# Mutating a minibinder against a Chloroflexota lipoprotein

The target was a lipoprotein from Chloroflexota, or possibly one domain of it: MYKGIGSLLLLLALAACQSGGDSPAMAVENYLRTRITGDETRLVALACRAREAEARTEAASFAPMNATIKALSCRADGSDGQYTVVACQGEMVTNYAGETRTWDLGARRFRTLQEDGRWKVCGFAR

The starting design was a minibinder of 90 residues: MESRVSFAEFLVVMFMEYDDDTVKLFLKMLKKLDEIVEESAEKGYSLPDVFAKLLRAYEGFRKKPDSDDVREKLADFFSLFVKYRLQEFR

Predicted starting complex, target first:
Amino acid sequence: MYKGIGSLLLLLALAACQSGGDSPAMAVENYLRTRITGDETRLVALACRAREAEARTEAASFAPMNATIKALSCRADGSDGQYTVVACQGEMVTNYAGETRTWDLGARRFRTLQEDGRWKVCGFAR
Amino acid sequence: MESRVSFAEFLVVMFMEYDDDTVKLFLKMLKKLDEIVEESAEKGYSLPDVFAKLLRAYEGFRKKPDSDDVREKLADFFSLFVKYRLQEFR
Repeated sequence: MYKGIGSLLLLLALAACQSGGDSPAMAVENYLRTRITGDETRLVALACRAREAEARTEAASFAPMNATIKALSCRADGSDGQYTVVACQGEMVTNYAGETRTWDLGARRFRTLQEDGRWKVCGFAR
Repeated sequence: MESRVSFAEFLVVMFMEYDDDTVKLFLKMLKKLDEIVEESAEKGYSLPDVFAKLLRAYEGFRKKPDSDDVREKLADFFSLFVKYRLQEFR
């Protein structure tokens, strides 16, 4: 009789499959789409803790603009310390007080970092 | 008919175009000015008293930047804030 010993060695740490679809680029895309809705609570939830008050004011500032976004596409564009920097392409069109204006969403980049396993927008970059 | 177009548009320009440190400075000032207006409305302060409080706060903020360009933008912001918020007083 052998001790075939079935020590079955499952050596795997199976916690590797996490995830979601969250990425620095998607965090910024969600932030920009949420910002134009004027929903302060939702935008604050997409910001890092250090920028929550700023995000609330940002949502309130965009709320009256009747804004839409065209062709938004963001990508990770380097790192700066703990931040992953994100660059975007696309346009925002506002219609406010009878005036239509087009804004370049690629005019600046965004800082992102992870908090509690989720990517958050944490400021602006050049 | 009263309009808030110029102030609302200024804030969007700030968030779309200003650098991060300048945005932070403007938002700190905005928070302070809004607190003054809210407290003044609750306590029934007169329009001249509210304006004097707003001006004193603004003068503290305008000393902070090193750049004349940023100081000019602060002055424009303050002017628009006063026009926007003091339209609500009679």

The site centered on the target's hydrophobic F62, M65, M92, W103 and F124. Target Y96, E99 and R101 lay toward one end, and R51, E54 and R111 toward the other. The binder's first helix ran from the Y96 end across the center, presenting V12, F15 and M16, while its second helix covered the other end with D20, V23 and L27.

All structures and binding outcomes here were predicted by a model, and none was measured in an experiment. Each mutant was made from, and compared with, the baseline, meaning the best design up to that point.

## The edges of the site and the binder's outer surface

The mutation L27F left predicted affinity about the same. In the second helix, leucine had rested against target E54 and T57. Phenylalanine kept those contacts and also reached A53, but the larger ring brought no evident benefit, so leucine stayed.

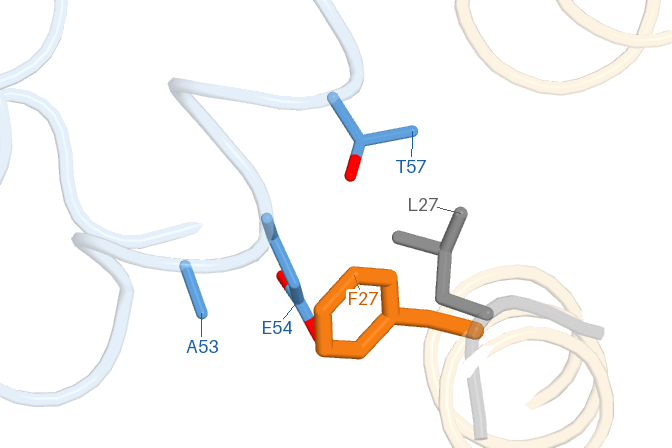
L27F is shown beside target A53, E54 and T57, with the old side chain gray, the new one orange and the target's residues blue. The close-ups each come from a single predicted structure, whose polar contacts are dashed; the discussion ignores those that don't recur across predictions.

A8K, in the first helix, gave a better predicted binder and became the baseline. Both alanine and lysine lay against target Y96, while binder V5 lost its contact with that tyrosine. Lysine's long carbon chain and positive tip can both suit an aromatic ring, which may explain the gain, though no new partner appeared.

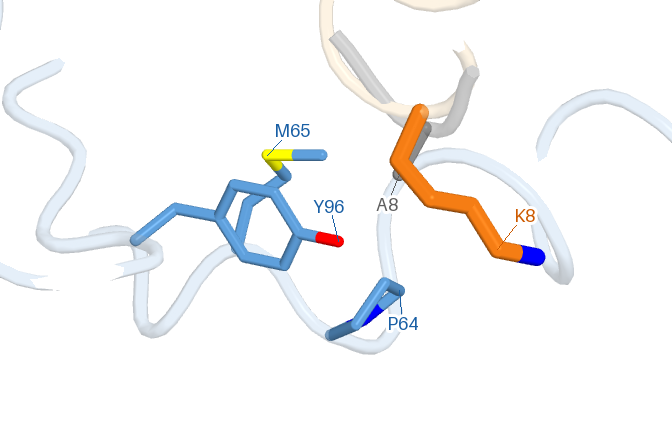
A8K is shown with target P64, M65 and Y96.

The predicted effect of E42K was neutral, and it was not kept. This position, farther along the second helix, had no lasting contact with the target as either glutamate or lysine, so the reversed charge probably had little to act on.

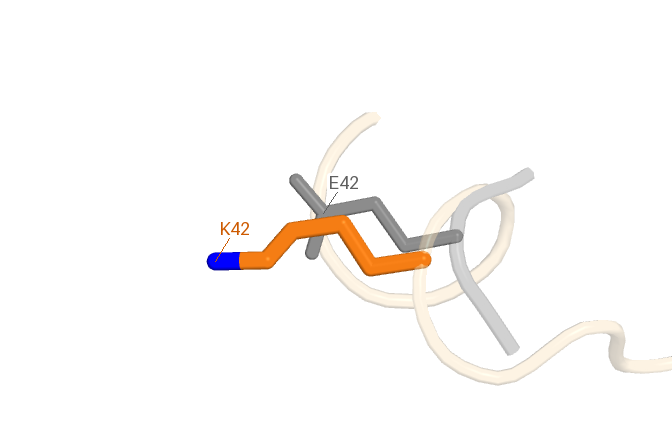
E42K is shown with no target residue near enough to draw.

## The center of the site

With F15V, predicted affinity fell sharply. The binder's phenylalanine had nestled among target T57, E58, S61, F62 and F124, with a backbone hydrogen bond to R108. Valine preserved that bond but no longer reached T57 or S61. New contacts from binder S6, K8 and E9 did not compensate, which suggests that a short, branched side chain could not fill the ring's place. F15 was retained.

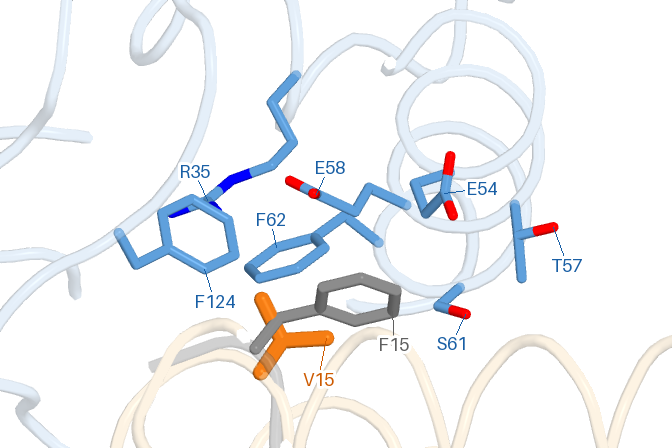
F15V is shown among target residues including T57, E58, S61, F62 and F124.

## The rim around target E99 and R101

E9R raised predicted affinity and joined K8 in the baseline. The binder's glutamate had touched target Y96 while sitting near the like charge of E99. Arginine formed a salt bridge with E99, stayed against Y96 and hydrogen-bonded to its backbone. Elsewhere, binder V5 gained contact with target Y96 and A97, and binder E17 paired with target R101. Turning a repulsion into an attraction was the likely source of the gain.

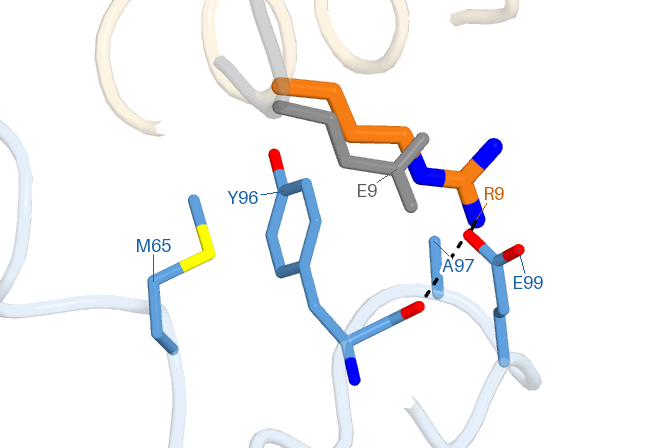
E9R is shown with target M65, Y96, A97 and E99.

V13D was expected neither to help nor to hurt. One helical turn beyond R9, valine had leaned on target W103. Aspartate gave up that contact for a salt bridge with target R101. The exchange appeared roughly even, and the baseline kept valine.

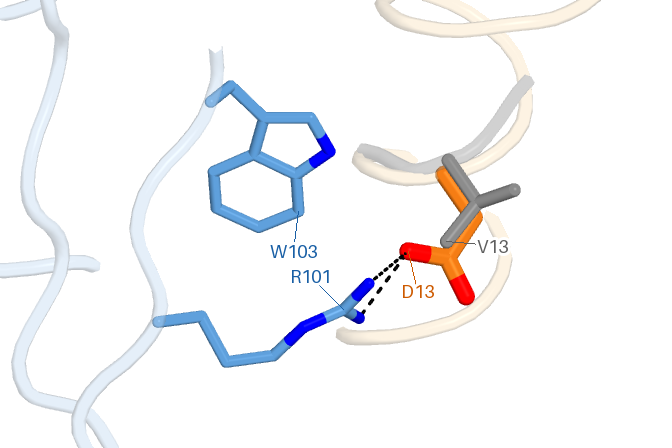
V13D is shown next to target R101 and W103.

## The second helix against target E54

The double mutant K24R and L27V was more likely to bind, by the model, and both mutations were carried forward. Binder K24 had been close to the positive charge of target R51. Arginine remained near that charge, but it also settled against R51 and E54 and formed a salt bridge with E54. Valine at 27 kept leucine's contacts with target E54 and T57 and added A53. The salt bridge is a plausible cause, since L27F had reached A53 without benefit, but neither mutation was tested alone.

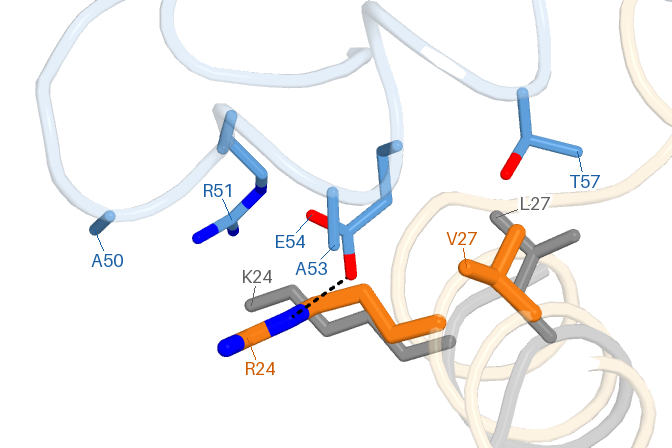
K24R and L27V are shown with target A50, R51, A53, E54 and T57.

## The flanks of the hydrophobic patch

L11Y with V13L made a much poorer predicted binder and was dropped. Both first-helix positions kept their target partners, S61 for position 11 and W103 for position 13. Binder R9, however, lost its contact with target Y96 and its hydrogen bond to that residue's backbone. The bulkier side chains may have shifted the helix, though the loss could not be assigned to either one.

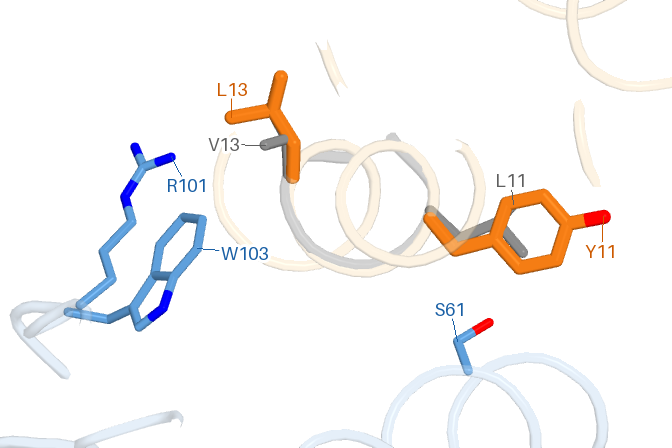
L11Y and V13L are shown with target S61, R101 and W103.

R4M made no appreciable difference to predicted affinity. Near the start of the first helix, arginine only grazed target Y96, and methionine did the same. The positive charge seemed dispensable, but removing it gained nothing, so R4 stayed.

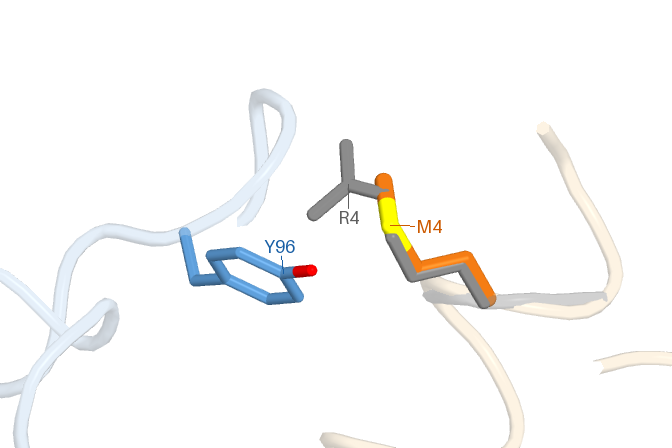
R4M is shown near target Y96.

The D20E mutant was about as likely to bind as the baseline, by the model, and was not adopted. Early in the second helix, aspartate had formed salt bridges with target R51 and R111, touched G123 and F124, and hydrogen-bonded to the F124 backbone. Glutamate kept all of this except the bridge to R111. It also lay against target R51, a contact that binder R24 lost. The longer acid apparently did much the same job.

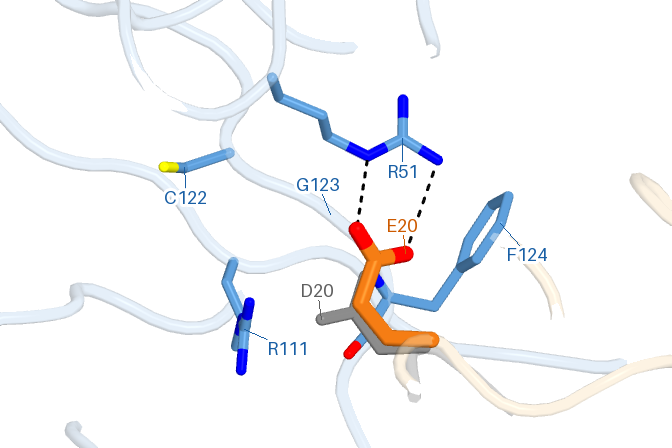
D20E is shown with target R51, R111, C122, G123 and F124.

R4D had a neutral predicted effect and left the baseline unchanged. Aspartate, like arginine, made only glancing contact with target Y96. Tolerance of a full reversal strengthened the inference that charge mattered little at this position.

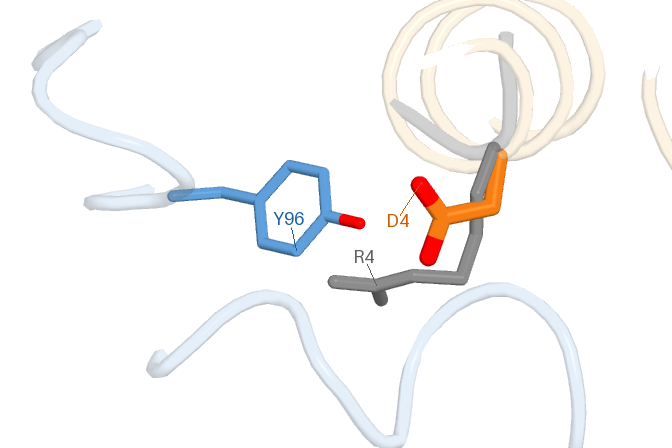
R4D is shown near target Y96.

Predicted affinity held steady with V5A. The binder's valine had touched target Y96 and A97, whereas alanine reached only Y96. The contact with A97 therefore seemed to contribute little, and with no gain from the trimming, valine remained.

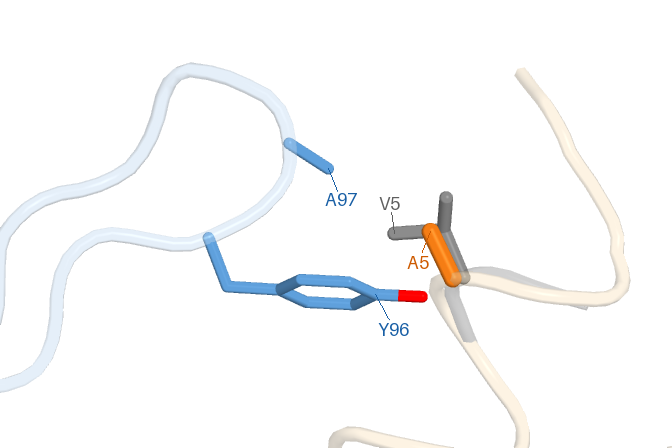
V5A is shown beside target Y96 and A97.

## The central contacts and the tip of the first helix

F15L combined with D20S had a strongly negative predicted effect. Leucine held none of the ring's contacts consistently. Serine hydrogen-bonded to target E54, in place of aspartate's salt bridges to R51 and R111 and its hold on G123 and F124. Binder L11 and V23 also came away from target S61 and F124, respectively. Both helices thus appeared to loosen, but the share owed to each mutation was unknown, and neither was kept.

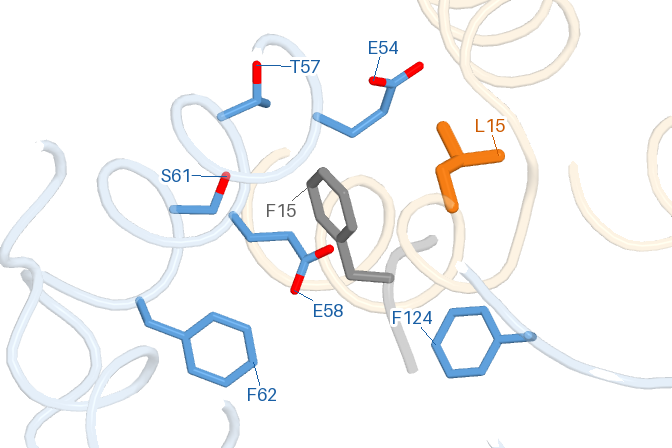
F15L is shown with target E54, T57, E58, S61, F62 and F124.

F15G was expected to hurt binding severely and was set aside. Glycine removed the side chain that had spanned target T57, E58, S61, F62 and F124, and the model could no longer place the binder reliably. Glycine can also destabilize a helix, but together with F15V, this result pointed to the ring as an anchor.

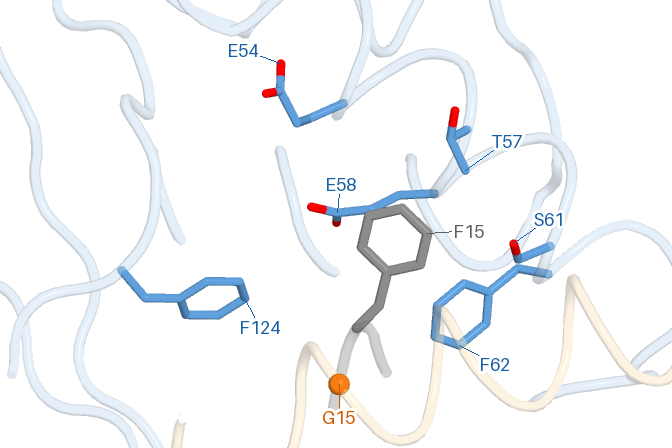
F15G is shown amid target E54, T57, E58, S61, F62 and F124.

The mutant carrying F15R and M16W was far less likely to bind, by the model, and was discarded. In the baseline, M16 sat next to F15 and fitted against target F62, M92 and W103. The mutant had no dependable binding arrangement from which to read new contacts. A charge in the ring's place, crowding by tryptophan, or both could have been responsible.

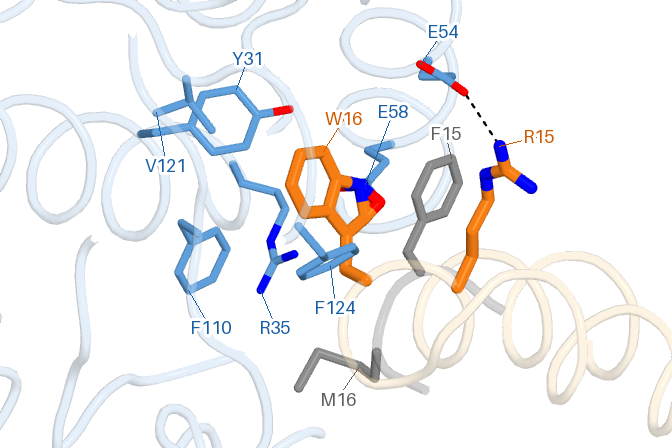
F15R and M16W are shown with target residues including Y31, R35, E54, E58 and F124.

R4W lowered predicted affinity steeply, so arginine stayed. The old side chain had merely brushed target Y96, yet with tryptophan the placement of the whole binder became uncertain. The contacts did not explain this. Since methionine and aspartate were tolerated, the large ring was a likelier cause than the lost charge.

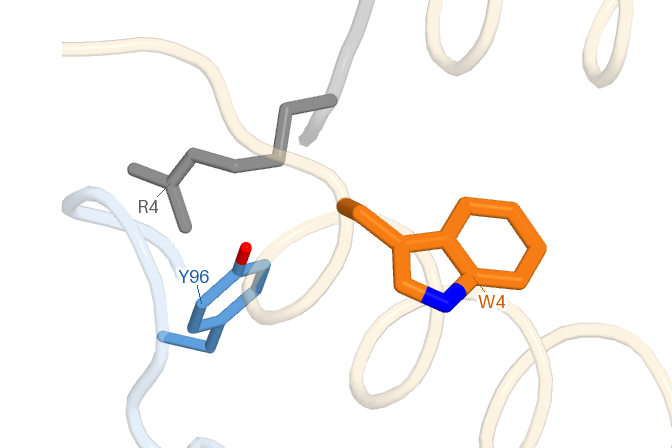
R4W is shown near target Y96, with the mutant laid onto the baseline's pose.

V12N together with M16F yielded a far poorer predicted binder, and the baseline stood. Valine had been tucked against target F62, M65 and W103, but polar asparagine only skimmed S61. The binder sat differently, with F16 leaving target M92 and W103 to meet T57, E58, S61, F62 and F124, the former partners of binder F15. Losing a hydrophobic contact while adding a competing ring may have driven the shift, though the two effects were not separated.

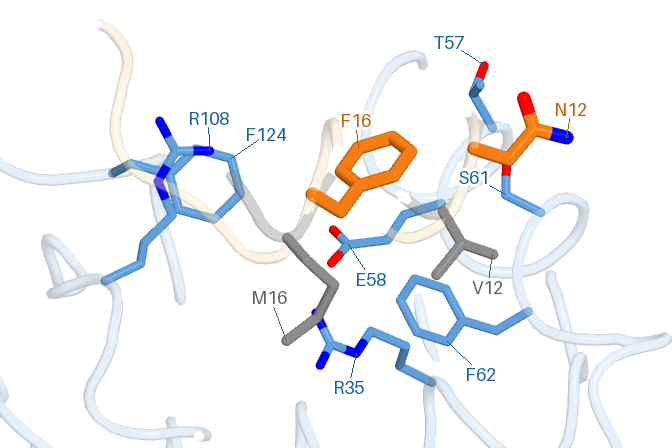
V12N and M16F are shown with target residues including T57, E58, S61, F62 and F124.

## What this target wants from a binder

The best design carried A8K, E9R, K24R and L27V. It was a far better predicted binder than the start, and its interface was modelled with confidence.

Its sequence was: MESRVSFKRFLVVMFMEYDDDTVRLFVKMLKKLDEIVEESAEKGYSLPDVFAKLLRAYEGFRKKPDSDDVREKLADFFSLFVKYRLQEFR

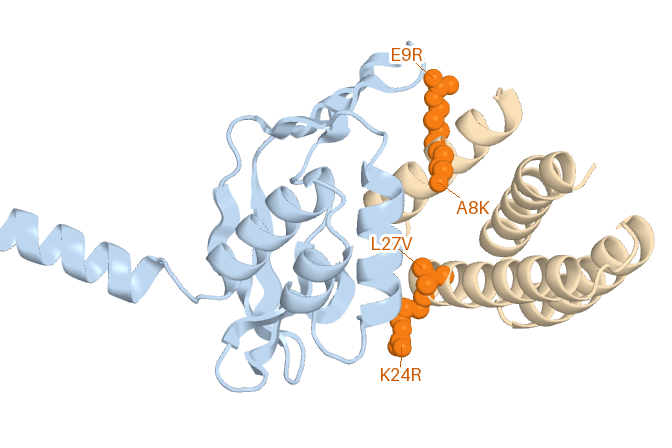
The whole final complex is shown with the target pale blue, the binder pale orange and the side chains that differ from the start as orange spheres.

The predictions favored a hydrophobic center built around binder F15, whose ring lay against target F62, F124 and the helix bearing T57, E58 and S61. Every mutant that replaced it fared much worse. Binder V12 and M16 extended that surface toward target W103, and keeping them nonpolar and moderate in size looked prudent, although they were changed only in double mutants.

Around the center, the predictions favored side chains that complemented the rim: lysine at binder position 8 against target Y96, arginine at 9 opposite target E99, and arginine at 24 with valine at 27 around target E54. Either acid served at binder position 20, facing target R51. Binder position 13 accepted valine or aspartate, position 5 accepted alanine, and charge mattered little at 4 and 42.

By the model, the things to avoid were shrinking binder F15, leaving an acid opposite target E99, enlarging binder positions 11 and 13 together, and placing tryptophan at binder position 4.